Client: The target is 4a-hydroxytetrahydrobiopterin dehydratase from Paracoccaceae.

Target sequence: MTAVCLPCSEATPRLVPDDCRARMGGLHSDWVLDPAATCITRSFAFKGFAKPVQLANLCAWYAEKSGHHPDIAFGWGYARVTYTTHEIGGLSEVDFATAEGLDRLLA

Starting minibinder: MVSILFLLMKDEDKNDFYAQPIVIDEEKDKIVDDSFGDPDELFFDKNFKNVKELKEYIESKGYIVEGESQYGEEEDDEDFLVKMRVKKKR

Predicted starting complex, target first:
Amino acid sequence: MTAVCLPCSEATPRLVPDDCRARMGGLHSDWVLDPAATCITRSFAFKGFAKPVQLANLCAWYAEKSGHHPDIAFGWGYARVTYTTHEIGGLSEVDFATAEGLDRLLA
Amino acid sequence: MVSILFLLMKDEDKNDFYAQPIVIDEEKDKIVDDSFGDPDELFFDKNFKNVKELKEYIESKGYIVEGESQYGEEEDDEDFLVKMRVKKKR
């Protein structure tokens, strides 16, 4: 399903911004890298509230199986999934691998 | 063709599962609200003992299941995921 990696730590290597930008090409086109290359976010649009909740539940399930947990936000008409490596304040290989795995589930 | 990604969530009281569907339009590479009709209505208050029962239910609604993959096992007594590739019968 997705790559399971060792838990992240303060020693986890941080990807430099050019590497982050290069990795975006391997992700679904809806993923957005922030200008400082510290997180990646995919937004989903829906009608109503039920489907955002269902997407959030799926992402939570996947987070438990992959061992890497995003921030999940949702409300009426939307869901938003953000990956970052909190321990280093930026992006690491696990963020991109986990996002790639989510993309495969949703393909 | 669409794929439906079901999160099968354990219902401890009934010892079976309820399914939360996410519909994926493979051609558009997007999650869609309505490519399968109204999934919330079809799966509202519906429980399934296993993946076989879920598949039979979908087929009873006039669809052909052309492929499926599963992440986790129903025997593990926890939530798991099933993806079914479906199309409507002629």

Consultant: All the structures and effects on binding that follow are computed, not measured.

Client: What does L81V, in the binder's fifth strand, do?

Consultant: It is predicted to improve binding. Leucine lies against the target's L58, W61 and L105, while the shorter valine keeps only W61. Losing contacts hardly explains a gain, though valine may suit the strand better. This becomes the best design so far.

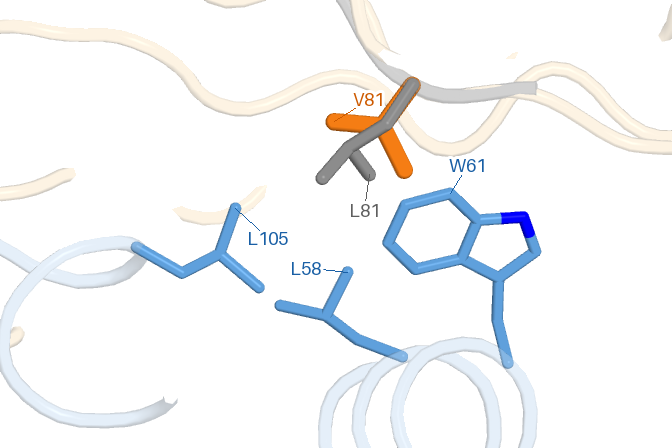
L81V beside target L58, W61 and L105, with the old side chain gray, the new one orange and the target blue. Each close-up shows one of several predicted models, with close polar atoms joined by dashes; the text goes by what most predictions agree on, which may be fewer bonds.

Client: What if we add D40Y/Y71I, in the first helix and fourth strand?

Consultant: That mutant ranks lower. Y40 trades a salt bridge with target K51 for packing on A50, K51 and Q54, plus a hydrogen bond to Q54. I71 holds target W61 but loses L105. Either change could be responsible.

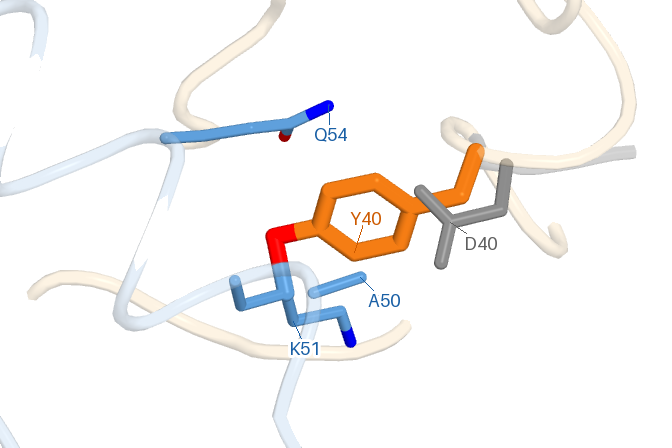
D40Y with target A50, K51 and Q54.

Client: And E73I, in a loop?

Consultant: The ranking is about the same. Neither side chain steadily touches the target, so the interface probably has little use for either.

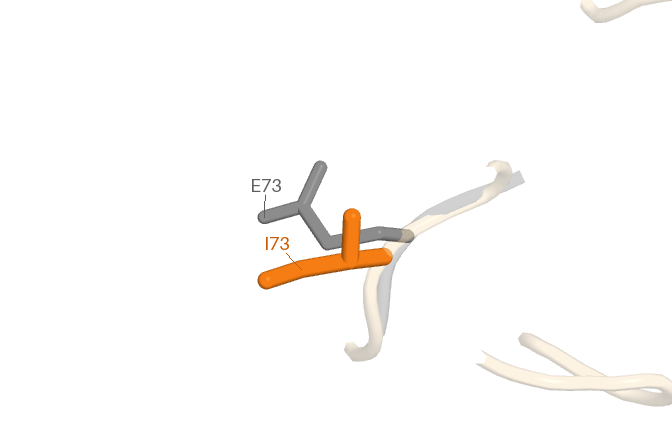
E73I, with no target residue close enough to draw.

Client: How does V23Q fare, in the second strand?

Consultant: It is predicted to impair binding. Neither residue makes steady target contact, so the cause is unclear. Valine favors strands and may help position its neighbors, binder I22 and I24, which do meet the target.

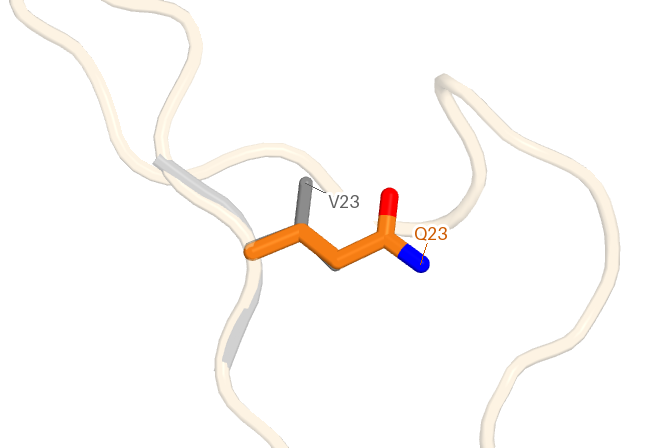
V23Q, with no target residue in drawing range.

Client: What about I24L, next door?

Consultant: Predicted binding is essentially unchanged. Leucine rests on target L106 as isoleucine does, while binder I22 exchanges target Q54 for L58. Either hydrophobic shape seems acceptable in this setting.

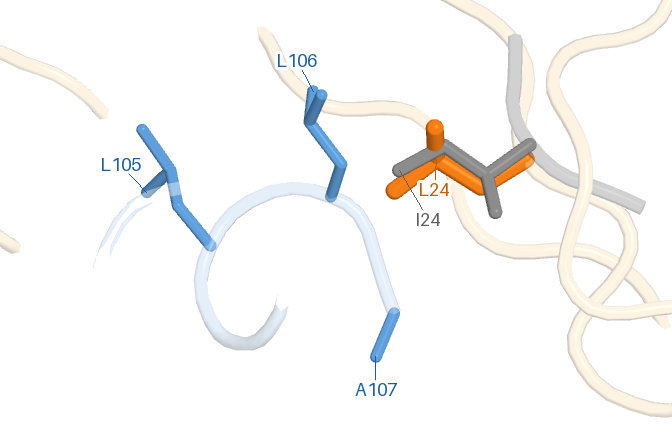
I24L with target L105, L106 and A107.

Client: And M9I/I24L, which also changes the first strand?

Consultant: This ranks level with the best design so far. L24 again meets target L106. Isoleucine gives up methionine's glancing contact with target N57, apparently at little cost.

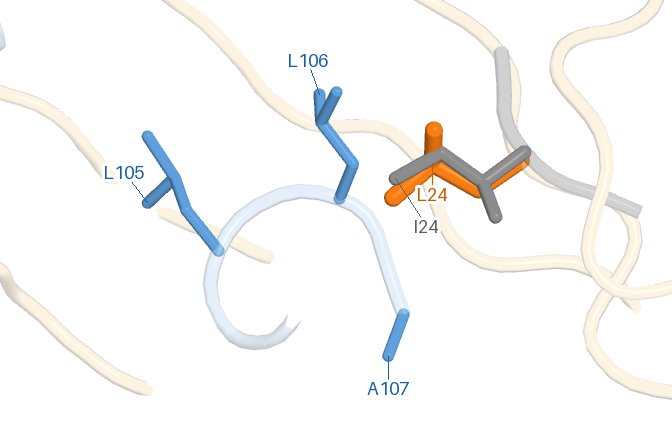
I24L from this pair, near target L105, L106 and A107.

Client: What happens with L5T, in the first strand?

Consultant: It makes no clear difference to the ranking. Threonine keeps target L58 and replaces packing on L105 with a hydrogen bond to its backbone, while binder I24 gains target A107. The exchanges may balance out. L81V is still the only mutation retained.

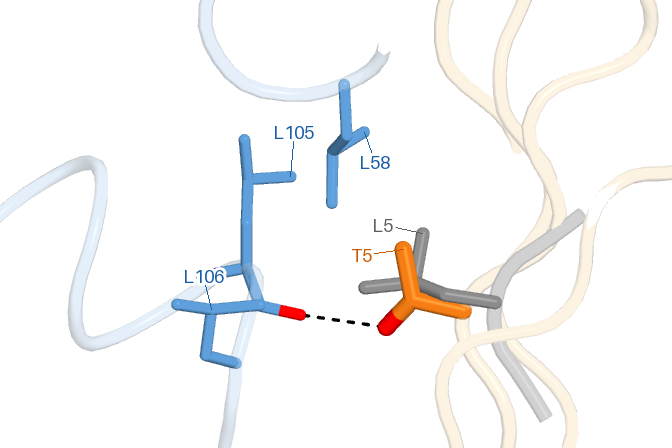
L5T with target L58, L105 and L106.

Client: How about D29R/K83L, in the third and fifth strands?

Consultant: The pair is predicted to impair binding severely. R29 preserves the backbone hydrogen bond to target H28, but leucine cannot make lysine's hydrogen bonds to the backbone of target L105 and A107. A positive side chain plausibly suits that end of the target chain, though the charge reversal at 29 could also matter.

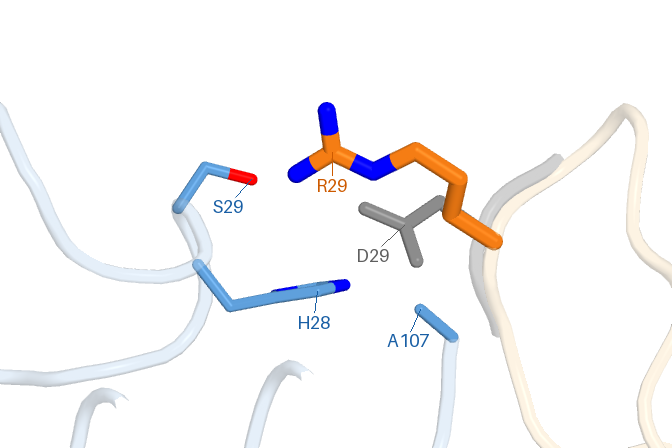
D29R with target H28, S29 and A107.

Client: And D33V, in the loop after the third strand?

Consultant: It ranks far lower. Valine still contacts target F46 and K47, but aspartate's hydrogen bond to the K47 backbone disappears, and binder I31 loses target L106. I infer that this polar link anchors the loop in a way packing cannot.

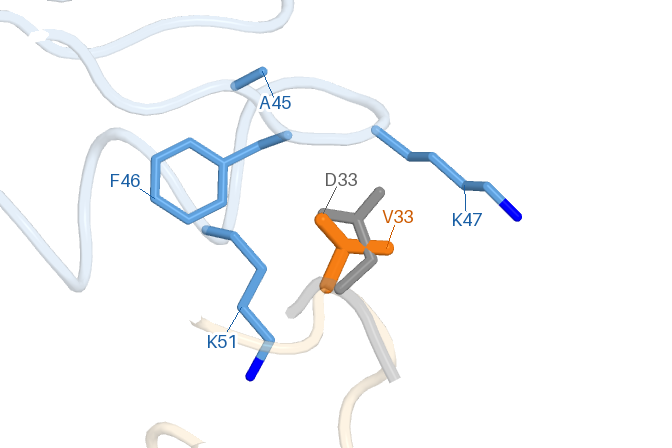
D33V with target A45, F46, K47 and K51.

Client: What does D79S do, in the loop before the fifth strand?

Consultant: The prediction barely moves. This residue hydrogen-bonds to target W61 through its own backbone, which serine does equally well.

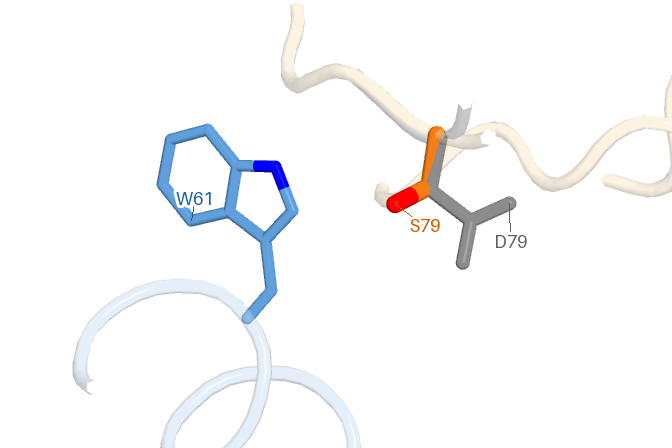
D79S with target W61.

Client: And D40S, in the first helix?

Consultant: That is predicted to impair binding. Serine loses the salt bridge to target K51 and makes no steady contact. Binder D34 gains a salt bridge to target K47, and binder P39 packs against K51, but apparently these do not compensate.

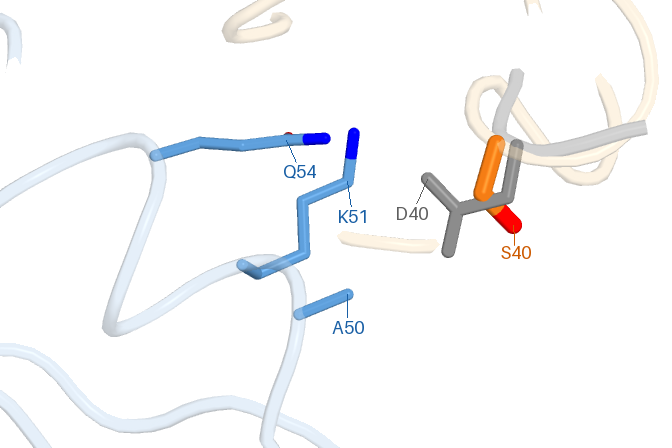
D40S with target A50, K51 and Q54.

Client: What about K10R, in the first strand?

Consultant: It ranks about the same. The charge is conserved, and neither residue has a lasting contact with the target.

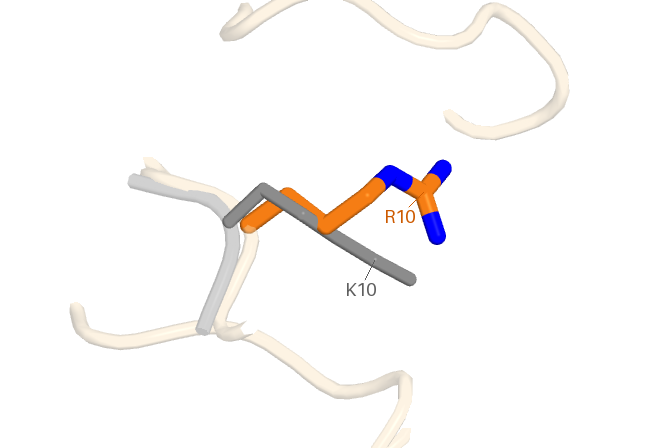
K10R, with no target residue near enough to show.

Client: How does L5T/M9K do, with both in that strand?

Consultant: This mutant ranks higher. T5 again bonds to the backbone of target L105, while binder I24 gains packing on target A107 and binder K83 on L105. K9 only grazes target N57, as methionine does. Since L5T alone is neutral, M9K seems to contribute, by itself or in combination, though its contacts don't show how. The best design so far now carries L5T/M9K/L81V.

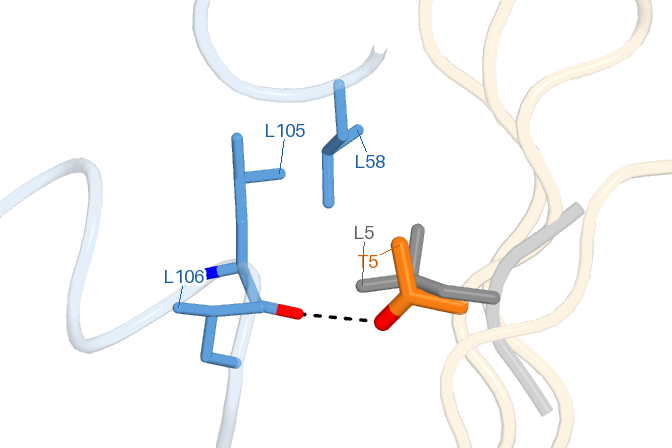
L5T from this pair, with target L58, L105 and L106.

Client: From there, what about K9T/D29E?

Consultant: A large loss of binding is predicted. T9 drops the faint contact with target N57, and E29 keeps the backbone bond to target H28. Such small contact changes don't account for the result, and I can't separate the two mutations.

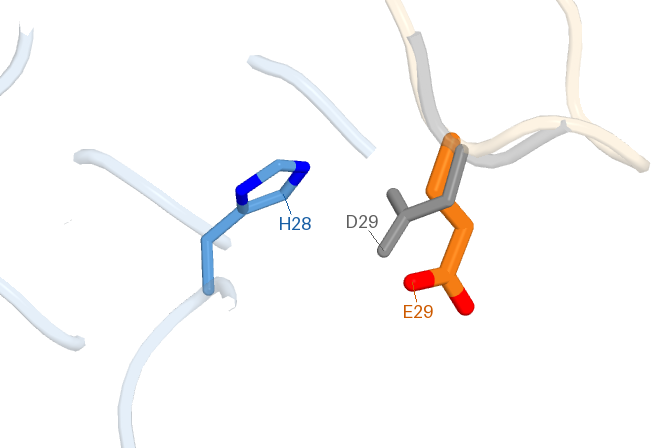
D29E with target H28.

Client: And V23Q/D40E?

Consultant: It ranks much lower. Q23 stays clear of the target. D40 only brushes target K51 in the best design so far, and E40 brushes A50 instead. Binder I24 moves from target A107 toward F44 and F46, while binder D29 loses target H28 and binder I31 loses F44. V23Q is unfavorable alone in the earlier design, so glutamate need not be the whole cause.

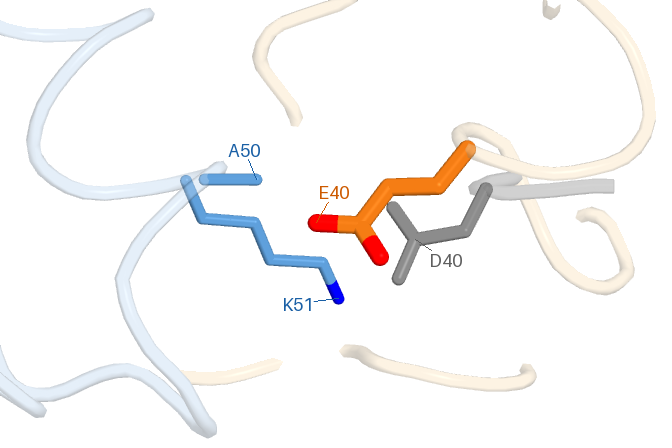
D40E with target A50 and K51.

Client: What does I24L do on this background?

Consultant: Here it is predicted to impair binding greatly. The pose shifts, with leucine keeping target L106 but leaving A107 for F46 and L55. Binder T5 and D29 lose their hydrogen bonds to target L105 and H28. The same swap is neutral before L5T/M9K, so tolerance seems to depend on the surrounding residues.

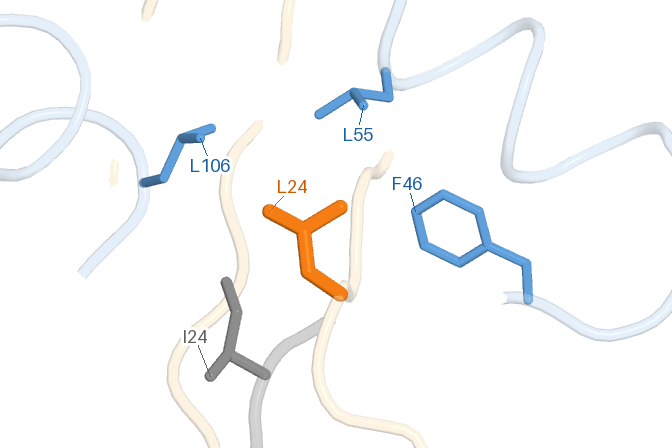
I24L with target F46, L55 and L106, the old binder laid onto the new pose.

Client: How about V23Q/F80H, which also alters the fifth strand?

Consultant: That mutant ranks lower. Q23 again has no steady contact, and H80, like phenylalanine, just skims target W61. Binder E78 loses its salt bridge to target K65, and binder K83 switches a backbone partner from target L105 to R104. V23Q might explain the drop without F80H.

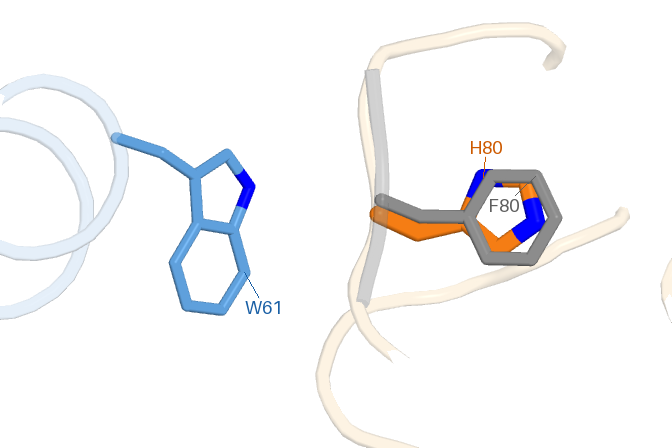
F80H with target W61.

Client: And K30E/D40E, in the third strand and first helix?

Consultant: Together they are predicted to impair binding. Binder K30 lightly touches target D30; glutamate loses that contact and may be repelled by the like charge. E40 settles against target A50 rather than K51, and binder I31 loses target L106. Neither mutation can be singled out.

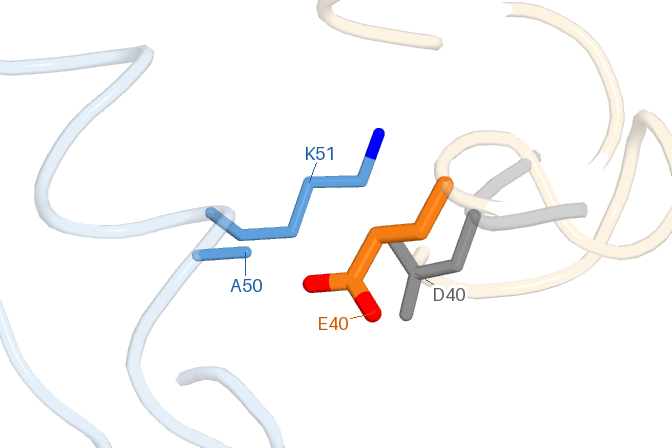
D40E from this pair, with target A50 and K51.

Client: What about I24L/S69Y, which also changes the fourth strand?

Consultant: The combination ranks lower. L24 keeps target A107 but loses L106, and position 69 has no steady target contact either way. This fits leucine being a poorer match on this background, although tyrosine's effect isn't isolated.

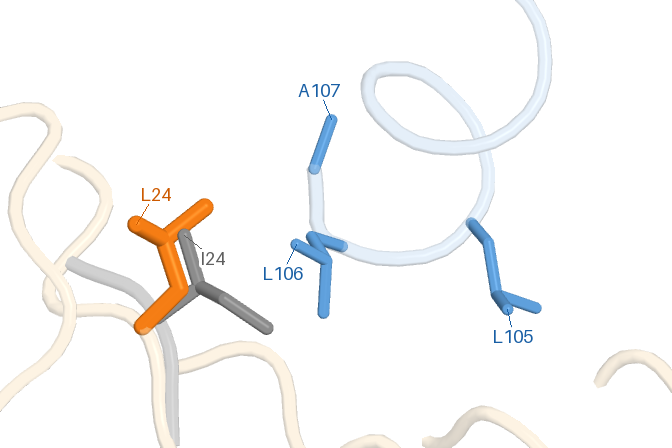
I24L from this pair, beside target L105, L106 and A107.

Client: Which design comes out best overall?

Consultant: The one with L5T/M9K/L81V. It ranks far higher than the start, and its interface is predicted with confidence.

Its sequence: MVSITFLLKKDEDKNDFYAQPIVIDEEKDKIVDDSFGDPDELFFDKNFKNVKELKEYIESKGYIVEGESQYGEEEDDEDFVVKMRVKKKR

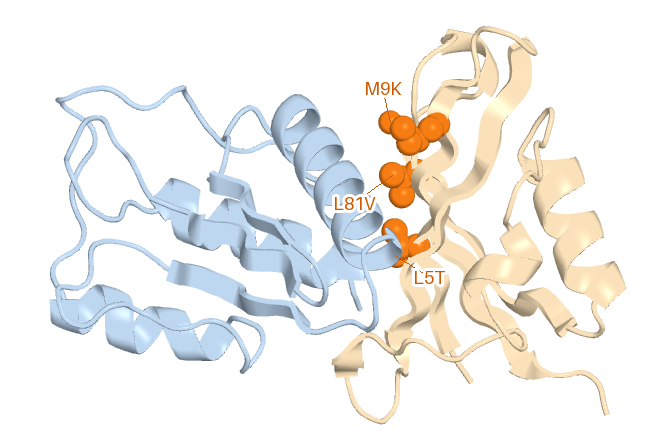
The final complex, with the target pale blue, the binder pale orange and the mutated side chains as orange spheres.

Client: So what does this target want from a binder?

Consultant: The predictions favor a sheet that lays hydrophobic side chains against the target's nonpolar patches. Binder L7, Y71 and V81 cover target W61, with valine preferred to leucine at 81. Binder T5 and L7 meet target L58, while binder I22, I24 and I31 cover target L55, L106, F44 and F46. Isoleucine is the safer choice at 24.

Polar links surround that packing. Binder D33 bonds to the backbone of target K47, and binder T5 and K83 to backbone near the target's C-terminus. Binder Q20 pairs with target N57, and binder E78 with target K65. Of these, D33 has the clearest support from a single mutation. Threonine at 5 is favored together with lysine at 9.

The predictions argue against valine at 33, glutamine at 23 and replacing the aspartate at 40. Changing D29 or K83 also looks risky, though that evidence comes only from paired mutations. Binder positions 10, 73 and 79 tolerate the substitutions tried, but position 23 shows that lying outside the contacts doesn't make a residue free to change.